# A minibinder against Nitrospira archease

The binder covers a largely helical surface of archease from an unclassified Nitrospira, where exposed phenylalanine and valine side chains lie among acidic residues, bordered by strands and a loop. It is a 68-residue minibinder that meets this surface with its second and third helices and the loop between them.

Target sequence: MTDDMGKAHRFLDEIVLGDLAFEATGNSVSELFAAAGLAVIEVMADPLTVETNWTKDCFLSESELEDLFFEWLNSIVFIKDVEGVVFHKVHAMVRQDSENNLWHLDATLTGDRVDAARQDLRTDVKAVTKHLFEIRHDESGWYARAVLDL

Starting binder sequence: SSEENRRLARAAIARLREAEKSLSGEDRKKAQAFIAILERQLENPELISSPSLIKRMLDYIDRFLAAQ

In silico complex, binder last:
Amino acid sequence: MTDDMGKAHRFLDEIVLGDLAFEATGNSVSELFAAAGLAVIEVMADPLTVETNWTKDCFLSESELEDLFFEWLNSIVFIKDVEGVVFHKVHAMVRQDSENNLWHLDATLTGDRVDAARQDLRTDVKAVTKHLFEIRHDESGWYARAVLDL
Amino acid sequence: SSEENRRLARAAIARLREAEKSLSGEDRKKAQAFIAILERQLENPELISSPSLIKRMLDYIDRFLAAQ
Repeated sequence: MTDDMGKAHRFLDEIVLGDLAFEATGNSVSELFAAAGLAVIEVMADPLTVETNWTKDCFLSESELEDLFFEWLNSIVFIKDVEGVVFHKVHAMVRQDSENNLWHLDATLTGDRVDAARQDLRTDVKAVTKHLFEIRHDESGWYARAVLDL
Repeated sequence: SSEENRRLARAAIARLREAEKSLSGEDRKKAQAFIAILERQLENPELISSPSLIKRMLDYIDRFLAAQ
């Protein structure tokens, strides 16, 4: 699923008015989380027009990987709303902590405060939904699909 | 549970609306943003049923209100 500029995500035709779906892939679970995170930030603004004056680390833990992934994507939307920012890049590192039966995410979101005069702002994302939400791993690697409520 | 999360969200909205009366500028905008987010979560069973999303948001709100 690598497309233009080496991206590991693609947007699907709109399923319902006011929604936007995407698929993402990765050779590792960390690469999948980063690819999906990039998809979410690209919906909201062109990352190439967003400076890097703002940074936030994000740390999440969940017992189920699907729940961690859902919280990851919704955390991006939550941070955008609360901090009034859009994003330039995302970094994600996911690890399994078998001793505690947890998955952990250490992520960094980089961007800047919203500035319509300098940034190519696109679409507001209200939430990431569980409609058609899927994350799986098979012999081909990691795959996910998510639907954004616009 | 989802019922408990809904109760906590509604209580947080009430606290934010009370604080909003004495806020201005960016702080008022942040309070309004938190309310909108909580209202969206109350209307979406999938979001309100996630204990970690609610807990994280309530922690943010508590820190915001404590700073006022």

All structures and effects on binding are computed estimates, presumably reasonable but not measured. Every swap is made in the binder, and each variant is compared with the baseline, the best design up to that point.

## Helix 3 and the target's phenylalanines

Swapping methionine 57 to lysine likely gives a poorer binder than the starting design. Met57 rests against the target's Phe78, whereas the lysine variant cannot be placed reliably on the target. A charge is probably costly to bury against this ring.

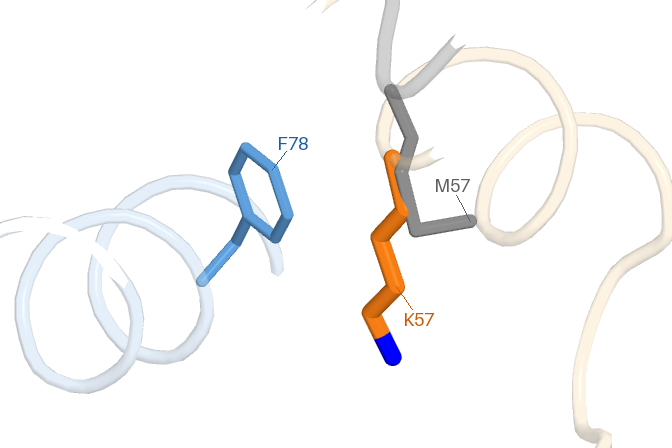
Methionine 57 to lysine, with the old side chain in gray, the new one in orange and the target's Phe78 in blue. Each close-up shows one of several predicted models, with close polar atoms joined by dashes; the discussion ignores those that don't recur across predictions.

Changing leucine 53 to lysine is predicted to make the design bind worse. Leu53 nestles among the target's Phe70, Glu71 and Asn74, and with lysine no convincing complex forms. The nearby glutamate apparently cannot compensate for the loss of nonpolar packing.

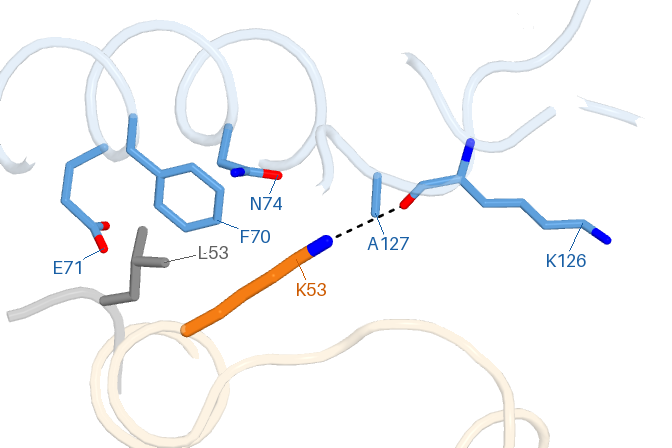
Leucine 53 to lysine, beside the target's Phe70, Glu71 and Asn74.

## The polar rim

Together, arginine 40 to tryptophan and glutamate 46 to threonine are expected to reduce binding. In the baseline, Arg40 on helix 2 forms a salt bridge with the target's Asp81, and Glu46 in the loop hydrogen-bonds to the backbone of target Lys130. The variant's placement is uncertain, and losing either polar link could be responsible.

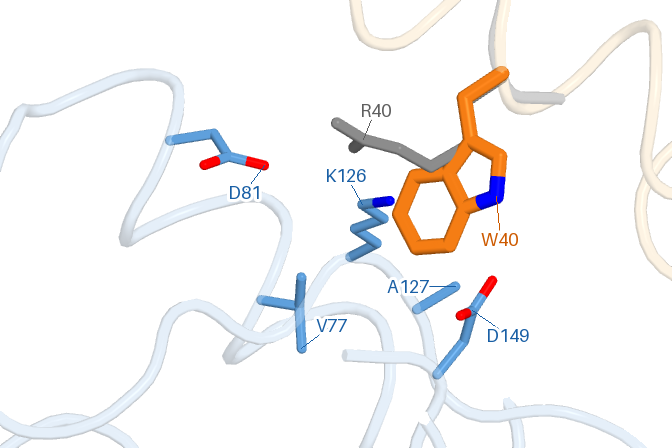
Arginine 40 to tryptophan, with the variant laid onto the earlier pose near the target's Asp81 and Lys126.

The combination of lysine 30 to tryptophan, serine 50 to leucine and serine 52 to lysine is predicted to be a worse binder. Lys30 and Ser50 only graze the target, but Ser52 on helix 3 hydrogen-bonds to the target's Glu62 and Glu71. No dependable binding arrangement emerges. Lysine may be too long for the serine's place despite its complementary charge, although the swaps cannot be separated.

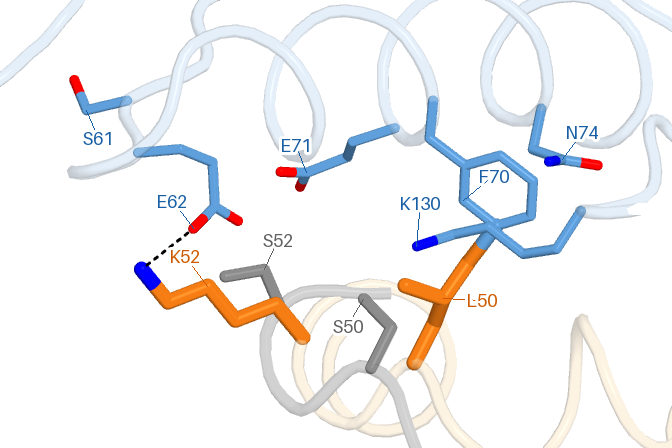
Serine 52 to lysine and serine 50 to leucine, near the target's Glu62, Phe70 and Glu71.

## Around the target's Phe78 and Leu60

A variant with phenylalanine 34 to tyrosine and arginine 56 to phenylalanine is modelled as about equally effective. Tyr34 on helix 2 keeps the contacts with the target's Phe78 and Val82. Phe56 on helix 3 gives up arginine's hydrogen bond to target Ser75 but lies across the target's Cys58, Leu60, Ser75, Phe78 and Ile79. Broader packing may simply offset lost polar contacts, and the starting design remains the baseline.

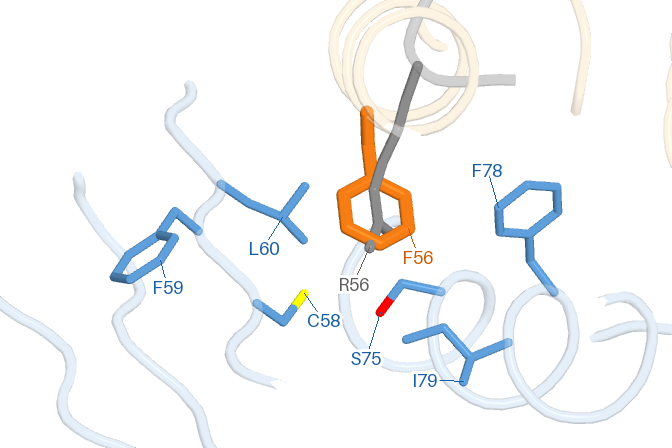
Arginine 56 to phenylalanine, among the target's Cys58, Leu60, Ser75, Phe78 and Ile79.

Swapping phenylalanine 34 to methionine and arginine 56 to histidine gives a better predicted binder than the baseline. Met34 touches the target's Val82 but not Phe78, while His56 stays against target Leu60 and hydrogen-bonds to target Glu71. A flexible nonpolar chain and a compact polar ring may fit more easily, though this variant cannot apportion the credit. Both swaps are carried forward.

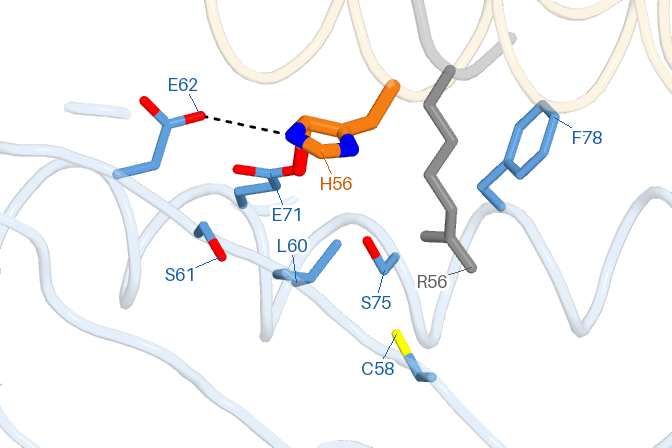
Arginine 56 to histidine, near the target's Leu60, Glu71 and Ser75.

Changing methionine 57 to tyrosine is computed to make the design bind better. Tyrosine meets the target's Phe78, as methionine does, and the binder's Ala33 now reaches target Val82. Ring-against-ring packing plausibly suits this spot, consistent with the poor result for lysine. Tyr57 joins the baseline.

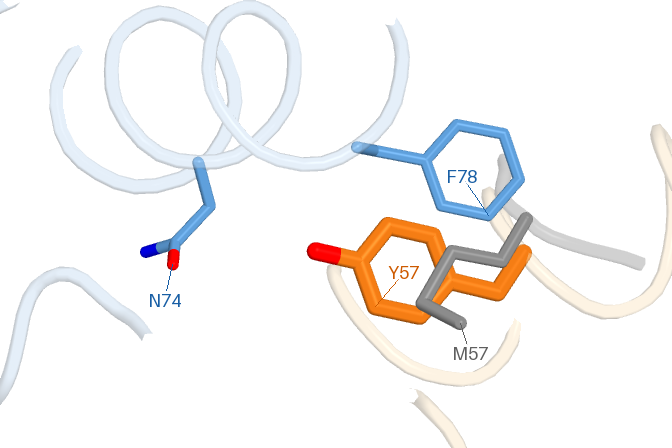
Methionine 57 to tyrosine, beside the target's Asn74 and Phe78.

Returning histidine 56 to arginine essentially leaves predicted binding as it was. In this baseline, histidine hydrogen-bonds to the target's Ser75; arginine instead forms a salt bridge with target Glu71, and both lean on target Leu60. Histidine stays, but the tie suggests that Met34 matters more in the earlier paired swap.

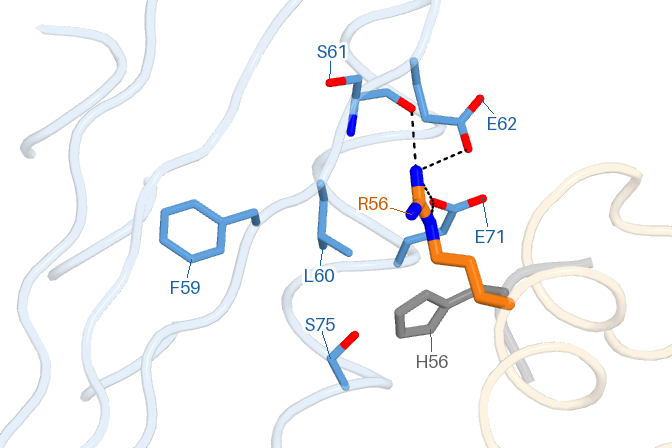
Histidine 56 to arginine, near the target's Leu60, Glu71 and Ser75.

## The connecting loop and helix 2

The combination of serine 2 to threonine, asparagine 44 to leucine and leucine 47 to glutamate is predicted to be a better binder. Position 2, on helix 1, has no lasting contact either way. In the loop, position 44 loses a glancing contact with the target's Asp149, position 47 leaves target Ala127, and Glu46 lets go of target Lys130. The binder's Ser52 gains a hydrogen bond to target Glu71, but these changes, mostly losses, do not explain the improvement. All three swaps are kept.

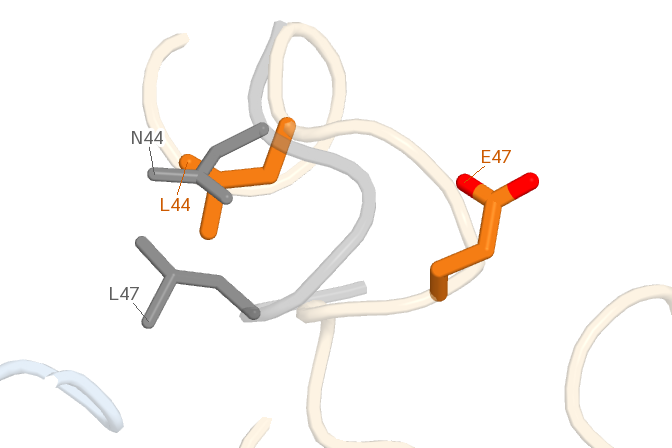
Leucine 47 to glutamate and asparagine 44 to leucine, with the old binder laid onto the new pose.

The variant with glutamine 41 to leucine is expected to bind about as well as the baseline. Neither side chain steadily engages the target from this helix 2 position. Contacts shift elsewhere, with the binder's Arg40 gaining a salt bridge to target Asp149 and its Ser52 losing the hydrogen bond to target Glu71. Gln41 is retained.

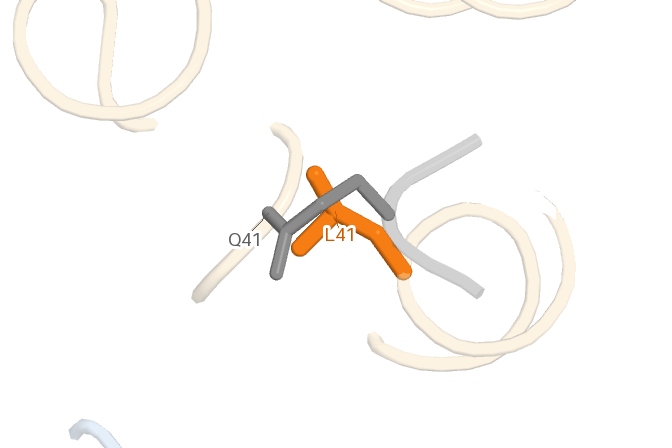
Glutamine 41 to leucine, with no target residue near enough to draw.

Swapping methionine 34 back to phenylalanine gives a far poorer predicted binder. The ring touches both Phe78 and Val82 of the target, where methionine touches only Val82, so the contacts alone do not account for the drop. One possibility is that a rigid ring fits badly now that the binder's Tyr57 also lies against target Phe78. Met34 stays.

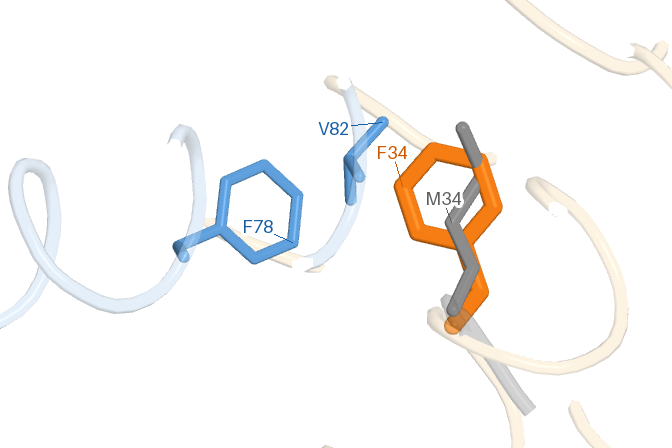
Methionine 34 to phenylalanine, beside the target's Phe78 and Val82.

Changing alanine 33 to histidine is predicted to make the design bind much worse. Alanine's methyl group sits against the target's Val82, and the histidine variant finds no well-defined position on the target. Helix 2 probably approaches too closely here to admit a bulky polar ring.

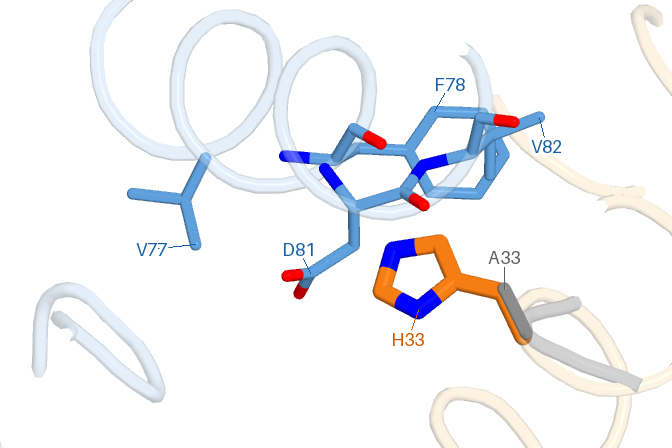
Alanine 33 to histidine, with the variant laid onto the earlier pose near the target's Phe78, Asp81 and Val82.

## Polar side chains along the helices

Together, glutamate 26 to aspartate, histidine 56 to arginine and tyrosine 57 to glutamine sharply reduce predicted binding. Asp26 on helix 2 preserves a salt bridge to the target's Arg113. Arg56 remains on target Leu60 without histidine's hydrogen bond to target Ser75, and Gln57 still touches target Phe78. Since arginine alone is about neutral at position 56, replacing the aromatic ring with a polar amide is a plausible cause, though Asp26 or the combination may contribute.

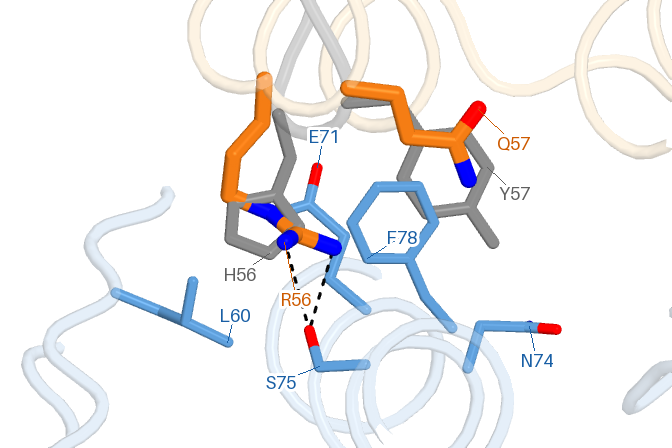
Histidine 56 to arginine and tyrosine 57 to glutamine, near the target's Leu60, Ser75 and Phe78.

Serine 52 to glycine is, by prediction, a roughly neutral change. Serine's hydrogen bond to the target's Glu71 disappears, and glycine only brushes that residue and target Glu62. The bond therefore seems dispensable, although the baseline keeps serine.

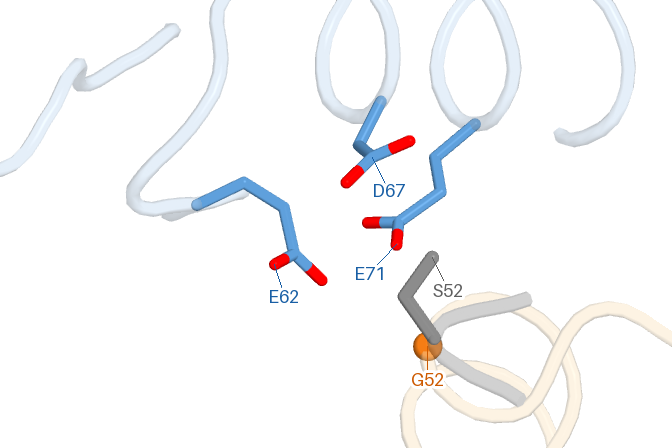
Serine 52 to glycine, near the target's Glu62, Asp67 and Glu71.

## Loop positions at the edge of the site

The variant with leucine 44 to arginine is modelled as a stronger binder. Leucine has no stable partner, whereas arginine forms a salt bridge with the target's Asp149. The binder also gains a backbone-to-backbone hydrogen bond from Glu47 to target Lys130, along with packing of Ile48 against target Ala127 and of Met34 against target Phe78. The long, positive side chain may tether the loop to this edge, and Arg44 is carried forward.

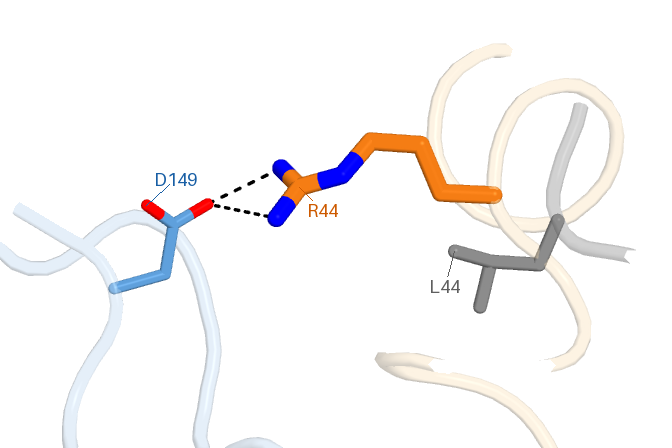
Leucine 44 to arginine, beside the target's Asp149.

Swapping proline 45 to alanine gives a design predicted to be on par with the baseline. Either residue only skims the target's Lys130, and proline's rigidity appears unnecessary. The binder's Arg40 loses its salt bridge to target Asp81 without evident net cost. Pro45 is retained.

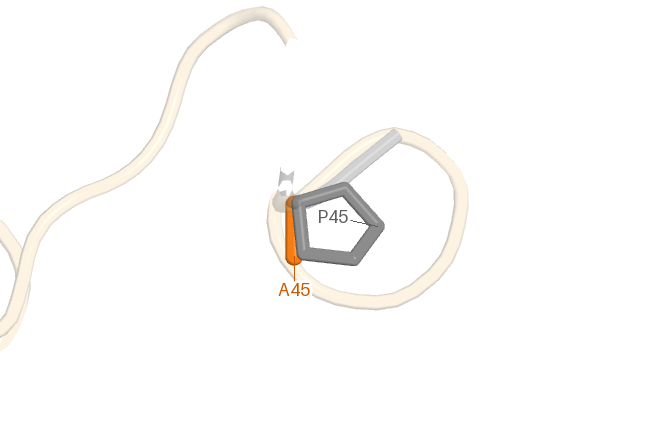
Proline 45 to alanine, with no target residue close enough to show.

Changing glutamate 46 to aspartate is expected to make little difference to binding. Both acids have only marginal contact with the target's Lys130, so shortening the chain probably has little to disturb. The swap is not adopted.

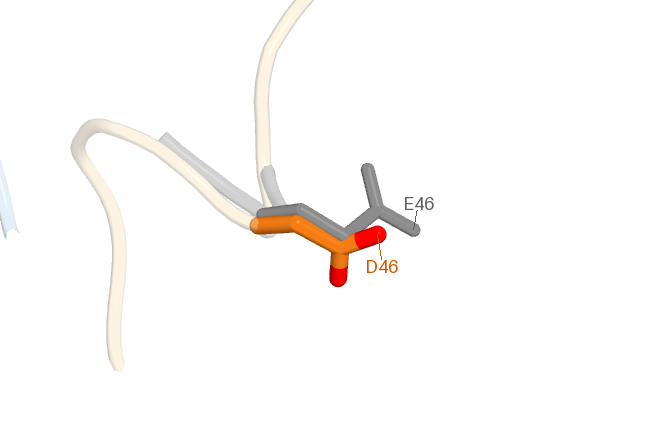
Glutamate 46 to aspartate, with no target residue within drawing range.

## The interface as a whole

The best design is the baseline established by leucine 44 to arginine, and it is predicted to bind far better than the start, with a confidently modelled interface. Its net swaps are serine 2 to threonine, phenylalanine 34 to methionine, asparagine 44 to arginine, leucine 47 to glutamate, arginine 56 to histidine and methionine 57 to tyrosine.

Final binder sequence: STEENRRLARAAIARLREAEKSLSGEDRKKAQAMIAILERQLERPEEISSPSLIKHYLDYIDRFLAAQ

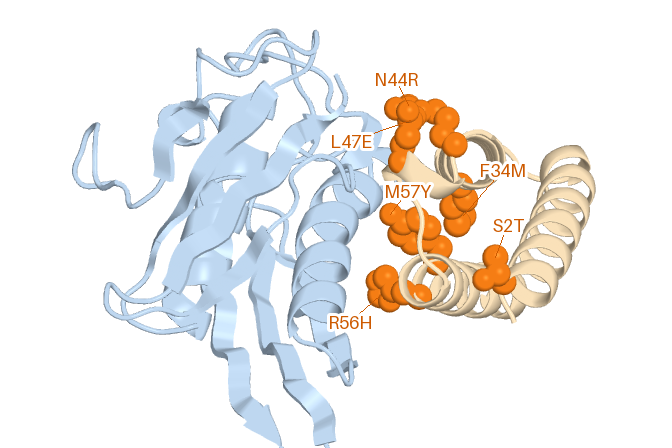
The final complex, with the target in pale blue, the binder in pale orange and side chains that differ from the start as orange spheres.

The predictions favor a closely fitted, mostly nonpolar center over the target's Phe70, Phe78 and Val82. On the binder, this means a small alanine at 33, flexible methionine at 34, leucine at 53 and aromatic tyrosine at 57, supported by Ile37 and Tyr60, which no variant tests. At the rim, they favor arginine at 44 opposite the target's Asp149. The binder's Lys30 and Arg40 likewise pair with the target's Glu83 and Asp81, though their separate worth is unknown.

Binder position 56 accepts histidine or arginine, and positions 41, 45, 46 and 52 tolerate the single swaps tried. The predictions argue against lysine at 53 or 57, a bulky residue at 33, phenylalanine at 34 in the Tyr57 background and, less certainly, glutamine at 57.